Mutations in an antibody Fv modelled against three-finger toxin 3

The target is three-finger toxin 3 from Colubroidea, with this sequence: MKTLLLILGVVAFVYLEPGYTTNCFTCTTWTLSCREFEKCPPDKGTCFKRWNSTGIAIRRRYTRGCAAACPNPVGNEKVFCCVTDNCNK

The starting Fv, numbered sequentially along each chain (H: heavy, L: light, target residues unprefixed), is: VH: QVQLVQSGAEVKKPGSSVKVSCKASGGTFSRRGISWVRQAPGQGLEWMGWILPFNGTINYAQKFQGRVIITADESSNTAYMELNSLKSEDTAVYYCAKDKDGGIRYSNGDIDIVLDIWGQGTMVTVSS VL: DIVLTQTPLSLPVSLGDQASISCRSSQSLLDDFGNNLLHWYLQKPGQSPKLLIYKASNRFSGVPDRFSGSGSGTDFTLKISRVEAEDLGVYFCSQGGLKGLSTFGAGTKLELK

The two are predicted to dock like this:
């Protein structure tokens, strides 16, 4: 009985602690105006924003999302990464 | 507003080690990096290293590589700096300081290290 | 390591003077996103350092507008338009954080004549 209560107490405490996940913007848009976001899985707590730096920039397309680690840029891409809520707008 | 509260002053002998703590009070580290910076008496500031407690990423200044160990315990909102093989020239005030923003750039290794909140400092005196 | 050279090392002033402090870097502090990763701190006697200016020209919250930062690449300047008694202390420029590292200049002591 005492051991079960201690186990339930520990489980309840762990279960009741707030889960820390990162909210990241997820839009792929031609503008900086992005309003779509998700609550990232706990193992993908890095937000990113990536774009091609060599194209003609009037309609630059930004790809945004969640990642486990900052994505490596491909070709002439730039990648911005951050770890706080809504940081990749 | 979060405050950084450091452990008390220490007097150490050469060849020993010191471990200084830095606790977030009135909040959490908020997924920001934590730097350790020291200042010898009458001297300037010297950056020692940085940790992102969120994922455990650590960078050390080359001068301290191999002698300094920076750690963090997110559950207690506490960061630690341990300096080994102490010498008299390690006598200094040791500060912890928090990054202003979480806008860390990883693509080429660059990081925003802009220190908006500093601990009160911990005097470490190394004498025989 | 990136070396930051501050001039002058000591700056005697009278209250109400304009003050100007230079910070020069051994290499460019522009990152891939167009930011200059150069920051300014003030340490008053007996206190921890305090952030004044970040990314060359942005005043931190609560910093009076008599403080201004300028410059790009390798050459940076902090100006105080009218020095007040609470401005006395040591000013440090800092690079933070190209390649995930940070360095400080040697400091400039702003003191009364």
């Amino acid at each position: 009985m005492k051991t079960l209560l201690l186990i339930l107490g520990v489980v309840a405490f762990v279960y009741l602690e707030p889960g820390y996940t990162t909210n990241c913007f997820t839009c792929t848009t031609w503008t900086l105006s992005c309003r779509e976001f998700e609550k990232c899985p706990p193992d993908k707590g890095t937000c990113f924003k990536r774009w091609n730096s060599t194209g003609i920039a009037i309609r630059r397309r930004y790809t945004r999302g969640c990642a486990a680690a900052c994505p490596n840029p491909v070709g002439n891409e730039k990648v911005f990464c951050c770890v706080t809520d809504n940081c990749n707008k | 507003q979060v405050q950084l509260v450091q452990s008390g002053a220490e007097v150490k002998k050469p060849g020993s080690s010191v471990k200084v703590s830095c606790k977030a009070s009135g909040g959490t580290f908020s997924r920001r990096g934590i730097s350790w910076v020291r200042q010898a008496p009458g001297q300037g500031l010297e950056w020692m290293g940085w940790i992102l407690p969120f994922n455990g990423t650590i960078n050390y200044a080359q001068k301290f590589q191999g002698r300094v160990i920076i750690t963090a315990d997110e559950s207690s909102n506490t960061a630690y700096m341990e300096l080994n093989s102490l010498k008299s020239e390690d006598t200094a005030v040791y500060y912890c300081a928090k990054d202003k923003d979480g806008g860390i750039r990883y693509s080429n290794g660059d990081i925003d290290i802009v220190l908006d909140i500093w601990g009160q400092g911990t005097m470490v005196t190394v004498s025989s | 390591d990136i070396v930051l050279t501050q001039t002058p090392l000591s700056l005697p002033v009278s209250l109400g003077d304009q003050a100007s402090i230079s910070c020069r870097s051994s290499q460019s502090l522009l990152d891939d996103f167009g930011n200059n990763l150069l920051h300014w701190y003030l340490q008053k006697p007996g206190q921890s350092p305090k952030l004044l200016i970040y990314k060359a020209s942005n005043r931190f919250s609560g910093v009076p507008d008599r403080f201004s930062g300028s410059g790009s690449g390798t050459d940076f300047t902090l100006k105080i338009s009218r020095v007040e008694a609470e401005d006395l202390g040591v000013y440090f420029c800092s690079q933070g954080g190209l390649k995930g590292l940070s360095t400080f200049g040697a400091g400039t002591k702003l003191e009364l004549k």

All structures here are predicted, and every binding outcome is computed from them rather than measured.

The first design changes I to W at position H:104 and G to E at position L:34, and predicted binding shows a gain over the start. The starting Fv has no reliable pose, whereas H:W104 in CDR-H3 now packs against C70, C81, C82 and V83 and forms a backbone hydrogen bond with C81. In CDR-L1, L:E34 makes a salt bridge with R60. A broad ring suits the cysteine-rich patch and an acid suits the arginine, so either may contribute. Both are carried forward.

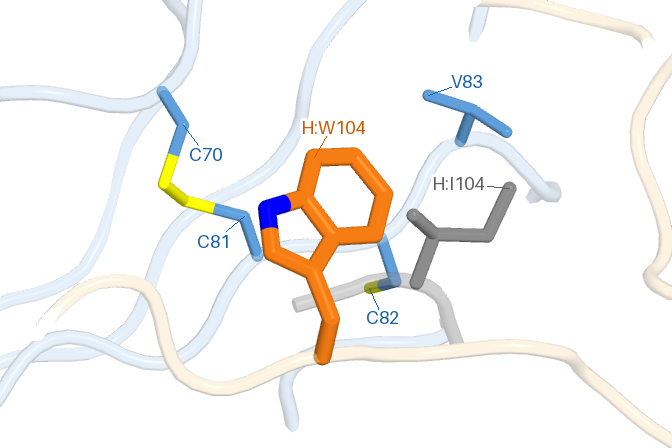
I to W at H:104 beside C70, C81, C82 and V83, with the old side chain gray, the new one orange and target residues blue. Each close-up shows one of several predicted models, with close polar atoms joined by dashes; the text follows the consensus of the predictions, so the two can differ.

The next design combines W to I at position H:104 with R to V at position H:105, and in the model this seems to hurt binding badly. No dependable pose remains, so neither the tryptophan's contacts nor the packing of H:R105 on F80 can be recovered. Isoleucine may be too small for the patch, although the mutations are not separated here. Both are dropped.

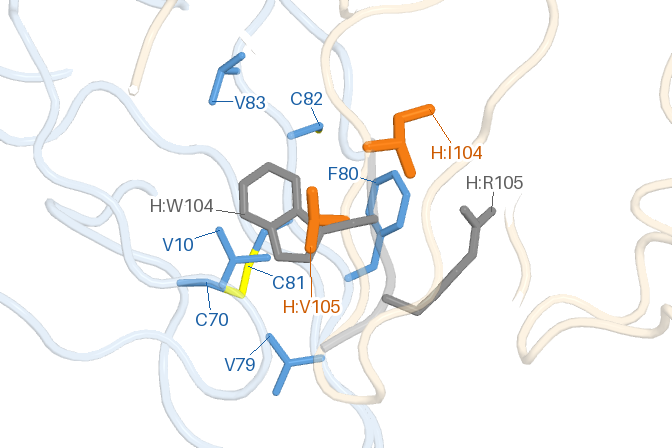
W to I at H:104 and R to V at H:105, with C70 and V79 through V83.

Changing G to D at position H:102 is expected to make binding weaker than in the best design so far. The glycine only grazes C82, while aspartate packs on C82, V83 and T84 and hydrogen-bonds to the latter two. However, H:W104 loses C70, L:F33 loses Y62, and L:D32 loses its backbone bond to W51. The local gains apparently come at the expense of the wider fit, and glycine stays.

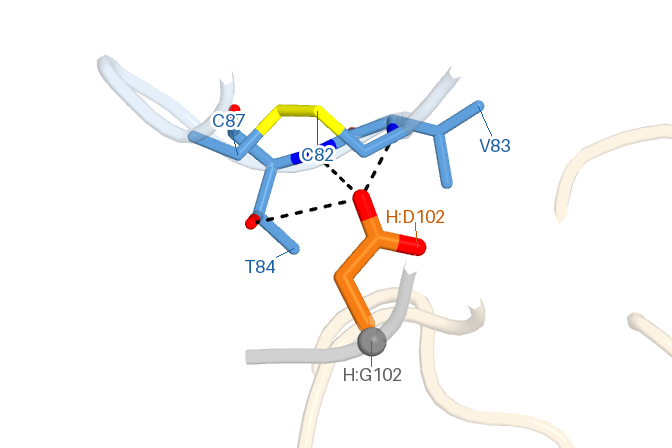
G to D at H:102, with C82, V83, T84 and C87.

According to the prediction, W to Y at position H:104 with S to M at position H:107 makes the binder far worse at holding the target. Previously the tryptophan covered the cysteine patch and H:S107 packed on P73, but the variant cannot be placed with confidence. The smaller ring, the bulkier methionine or both could be responsible, and neither is kept.

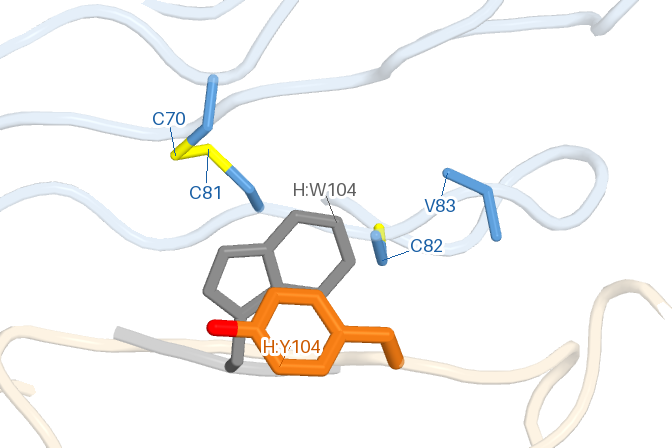
W to Y at H:104, laid onto the earlier design's pose, with C70, C81, C82 and V83.

With F to Y at position H:54 and R to V at position H:105, predicted affinity improves over the best design so far. The CDR-H2 ring packs on V83 before and after, while H:105 goes from packing on F80 to brushing V79 and F80. These contacts do not explain the gain. Valine is evidently tolerated, which suggests that its earlier pairing suffered from the loss of H:W104. Both mutations are carried forward.

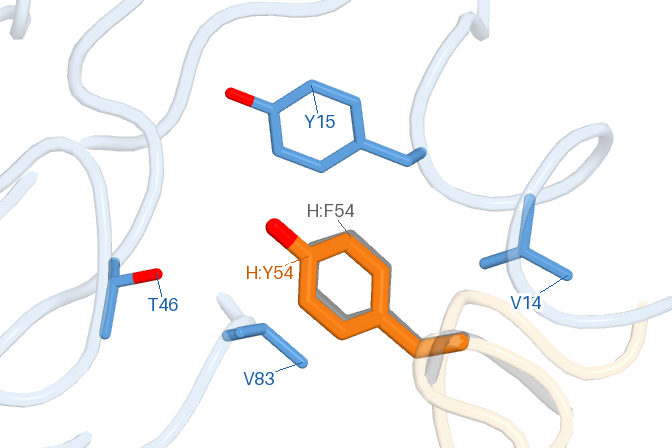
F to Y at H:54, with the old binder laid onto the new pose, beside V14, Y15, T46 and V83.

For D to N at position L:32, the computed result is a large loss in binding. The aspartate forms a salt bridge with K78, and its backbone hydrogen-bonds to W51 and R60. With asparagine, no credible pose emerges. The two side chains are nearly the same size, so the negative charge is probably what matters, and aspartate is retained.

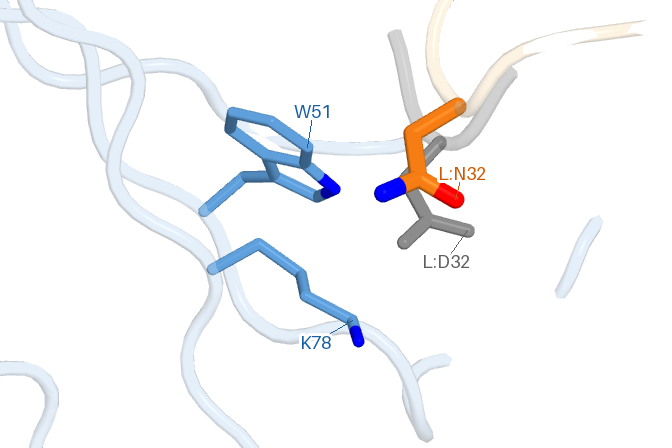
D to N at L:32, with W51 and K78.

The mutation G to Y at position H:56 seems to hurt modelled binding. Neither residue touches the target consistently, so contacts offer no explanation. Glycine may permit a CDR-H2 turn that tyrosine strains, and it stays.

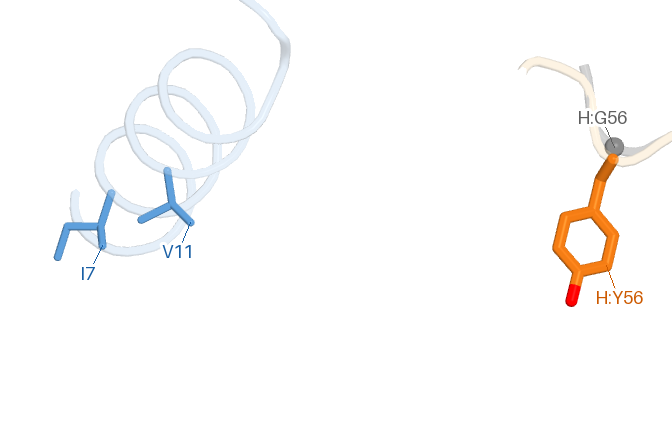
G to Y at H:56, with I7 and V11.

Adding R to K at position H:32 and E to D at position L:34 is predicted to make binding much weaker. In CDR-H1, lysine packs on T84 just as arginine did. The glutamate packed on R60 and hydrogen-bonded to Y62, but aspartate only skims A57. The pose shifts, L:F33 leaves K78 and V79, and L:D32 trades its bond to W51 for packing. The shorter acid's limited reach is a plausible cause, though it is not tested alone. Both mutations are discarded.

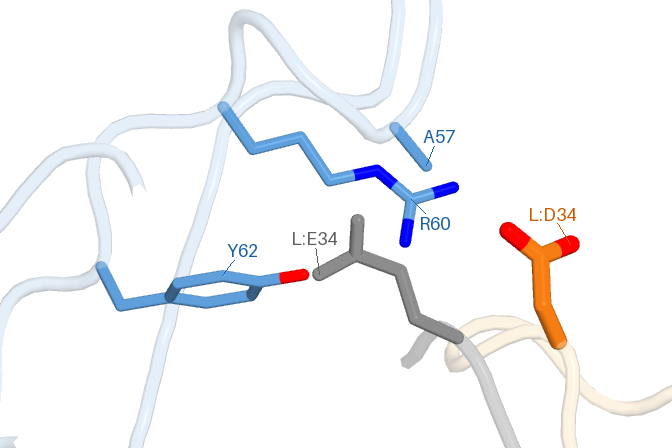
E to D at L:34, with A57, R60 and Y62.

In the prediction, F to I at position L:33 leaves the binder much less able to hold the target. Phenylalanine packs among K49, W51, Y62, K78, V79 and F80, whereas isoleucine reaches only W51. L:D32 also loses its bond to W51, and L:E34 loses R60 and Y62. A flat ring appears to fill this site of aromatics and lysine stems and to position its neighbours, so phenylalanine remains.

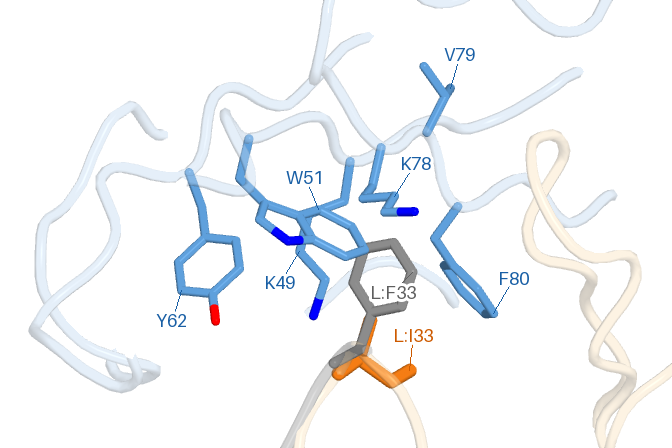
F to I at L:33, with K49, W51, Y62, K78, V79 and F80.

With Y to L at position H:54 and T to D at position H:57, computed affinity falls below that of the best design so far. Leucine still packs on V83, and H:57 makes no lasting contact as either residue. The contacts leave the decline unexplained, and both mutations are set aside.

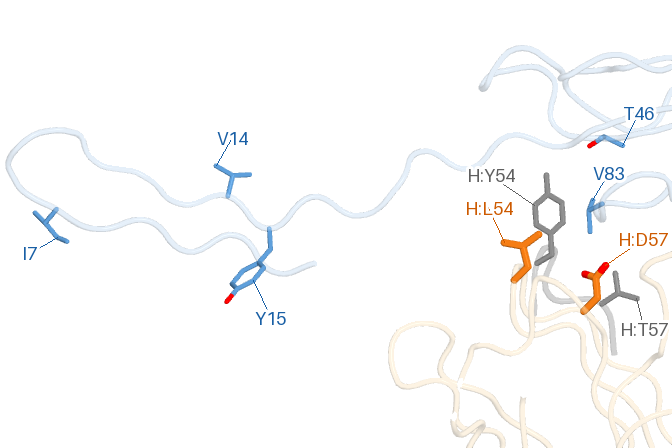
Y to L at H:54 and T to D at H:57, with I7, V14, Y15, T46 and V83.

For T to P at position H:57 with V to L at position H:105, the result is a large loss in predicted binding. The threonine had no stable contact and the valine only brushed V79 and F80, yet the model no longer settles on a pose. Proline could distort CDR-H2, or leucine could sit poorly beside F80. Neither is adopted.

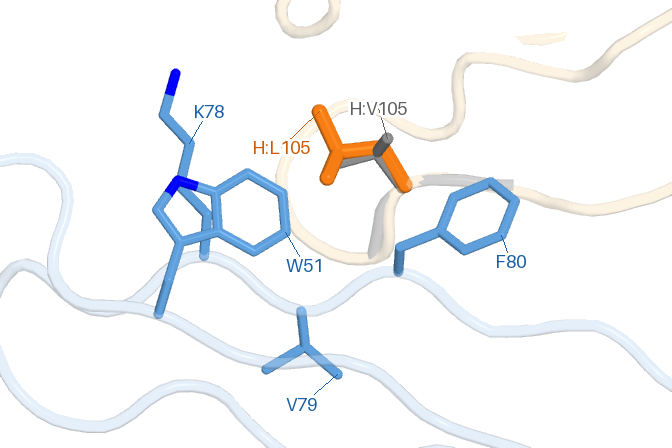
V to L at H:105, with W51, K78, V79 and F80.

The mutation Y to K at position H:106 seems to help modelled binding greatly. Tyrosine packed on C70, N72 and P73 and hydrogen-bonded to N72. Lysine gives up N72 but hydrogen-bonds to the C70 backbone, keeping the packing on C70 and P73 and the backbone pairing with V79. L:E34 also gains packing on Y62. A slim, flexible chain ending in an amine may fit this loop better than a rigid ring. This becomes the best design so far.

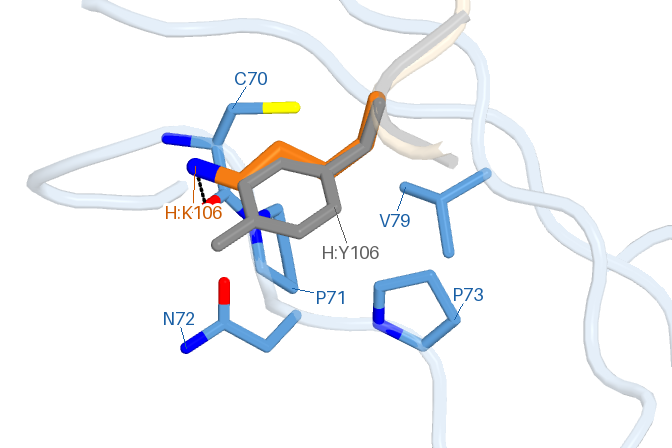
Y to K at H:106, with C70, P71, N72, P73 and V79.

Changing F to Y at position L:33 is expected to make binding much weaker. Tyrosine keeps K49, W51 and F80 but loses Y62, K78 and V79. As with isoleucine, L:D32 loses its W51 bond and L:E34 loses R60 and Y62. The site seems to have no room for an added hydroxyl, and phenylalanine is kept.

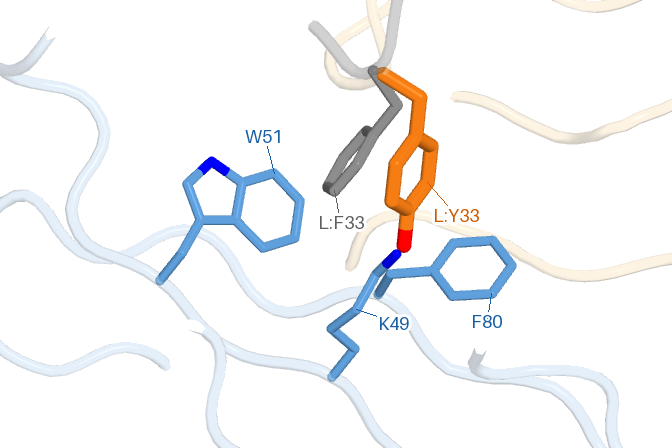
F to Y at L:33, with the old binder laid onto the new pose, beside K49, W51 and F80.

According to the model, G to R at position H:102 makes the binder far worse at holding the target. Glycine grazed F80 and C82, and arginine merely grazes C81, C82 and V83. Meanwhile H:D101 loses its backbone bond to T84, L:D32 its bond to W51, and L:F33 its contact with Y62. Since both an acid and a base disturb distant contacts, the loop probably needs glycine's small size or flexibility. The mutation is dropped.

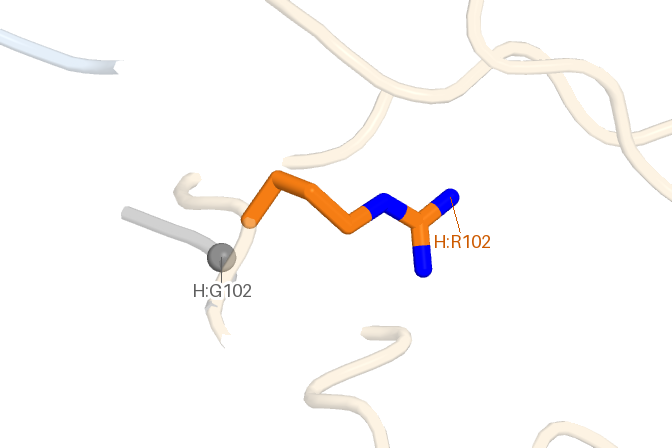
G to R at H:102, with no target residue close enough to be drawn.

With V to I at position H:105 and F to W at position L:33, predicted affinity is greatly diminished. Isoleucine packs on F80 more than valine did, but tryptophan, like tyrosine, retains only K49, W51 and F80. The hydrogen bonds from H:D101 to T84, L:D32 to W51 and L:E34 to Y62 disappear. An oversized ring would fit the pattern at L:33, although isoleucine may contribute. Neither is kept.

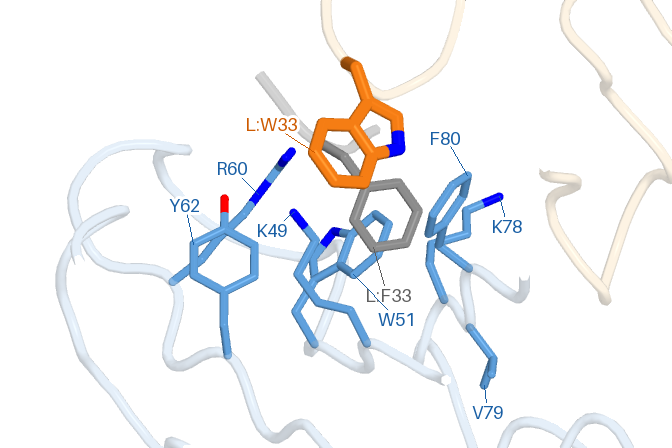
F to W at L:33, with K49, W51, R60, Y62, K78, V79 and F80.

The best design overall carries H:Y54, H:W104, H:V105, H:K106 and L:E34. It has a confidently modelled interface and is predicted to bind far better than the start. Its sequence is: VH: QVQLVQSGAEVKKPGSSVKVSCKASGGTFSRRGISWVRQAPGQGLEWMGWILPYNGTINYAQKFQGRVIITADESSNTAYMELNSLKSEDTAVYYCAKDKDGGWVKSNGDIDIVLDIWGQGTMVTVSS VL: DIVLTQTPLSLPVSLGDQASISCRSSQSLLDDFENNLLHWYLQKPGQSPKLLIYKASNRFSGVPDRFSGSGSGTDFTLKISRVEAEDLGVYFCSQGGLKGLSTFGAGTKLELK

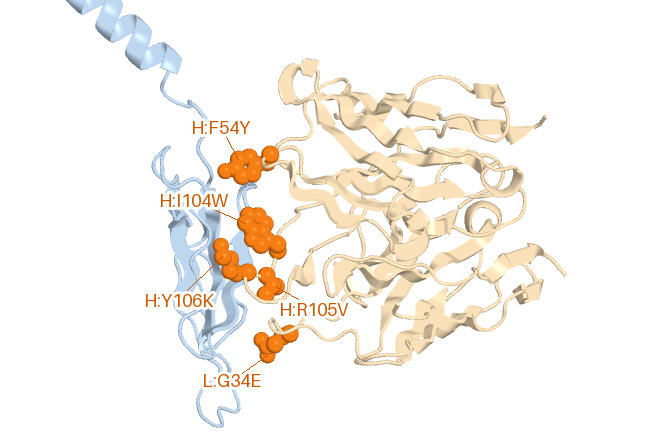
The final complex, with the target pale blue, the binder pale orange and side chains that differ from the start as orange spheres.

Against this target, the predictions favor a CDR-H3 that pairs its backbone with the strand at V79 and C81. They favor tryptophan at H:104 over the cysteine patch, lysine at H:106 reaching the C70 backbone, and glycine at H:102. In CDR-L1, they favor phenylalanine at L:33 in the site around W51, Y62 and F80, flanked by aspartate at L:32 for K78 and glutamate at L:34 for R60 and Y62. H:R31, H:R32, H:Y54 and H:D101 add support around V83 and T84.

The predictions disfavor removing the charge at L:32, placing a branched, hydroxylated or larger side chain at L:33, and replacing the glycines at H:102 or H:56. Smaller residues at H:104, a shorter acid at L:34 and substitutions at H:57 also look unfavorable, though these appear only alongside other mutations. Extra contacts at one position are not expected to help when they loosen the hold of CDR-L1.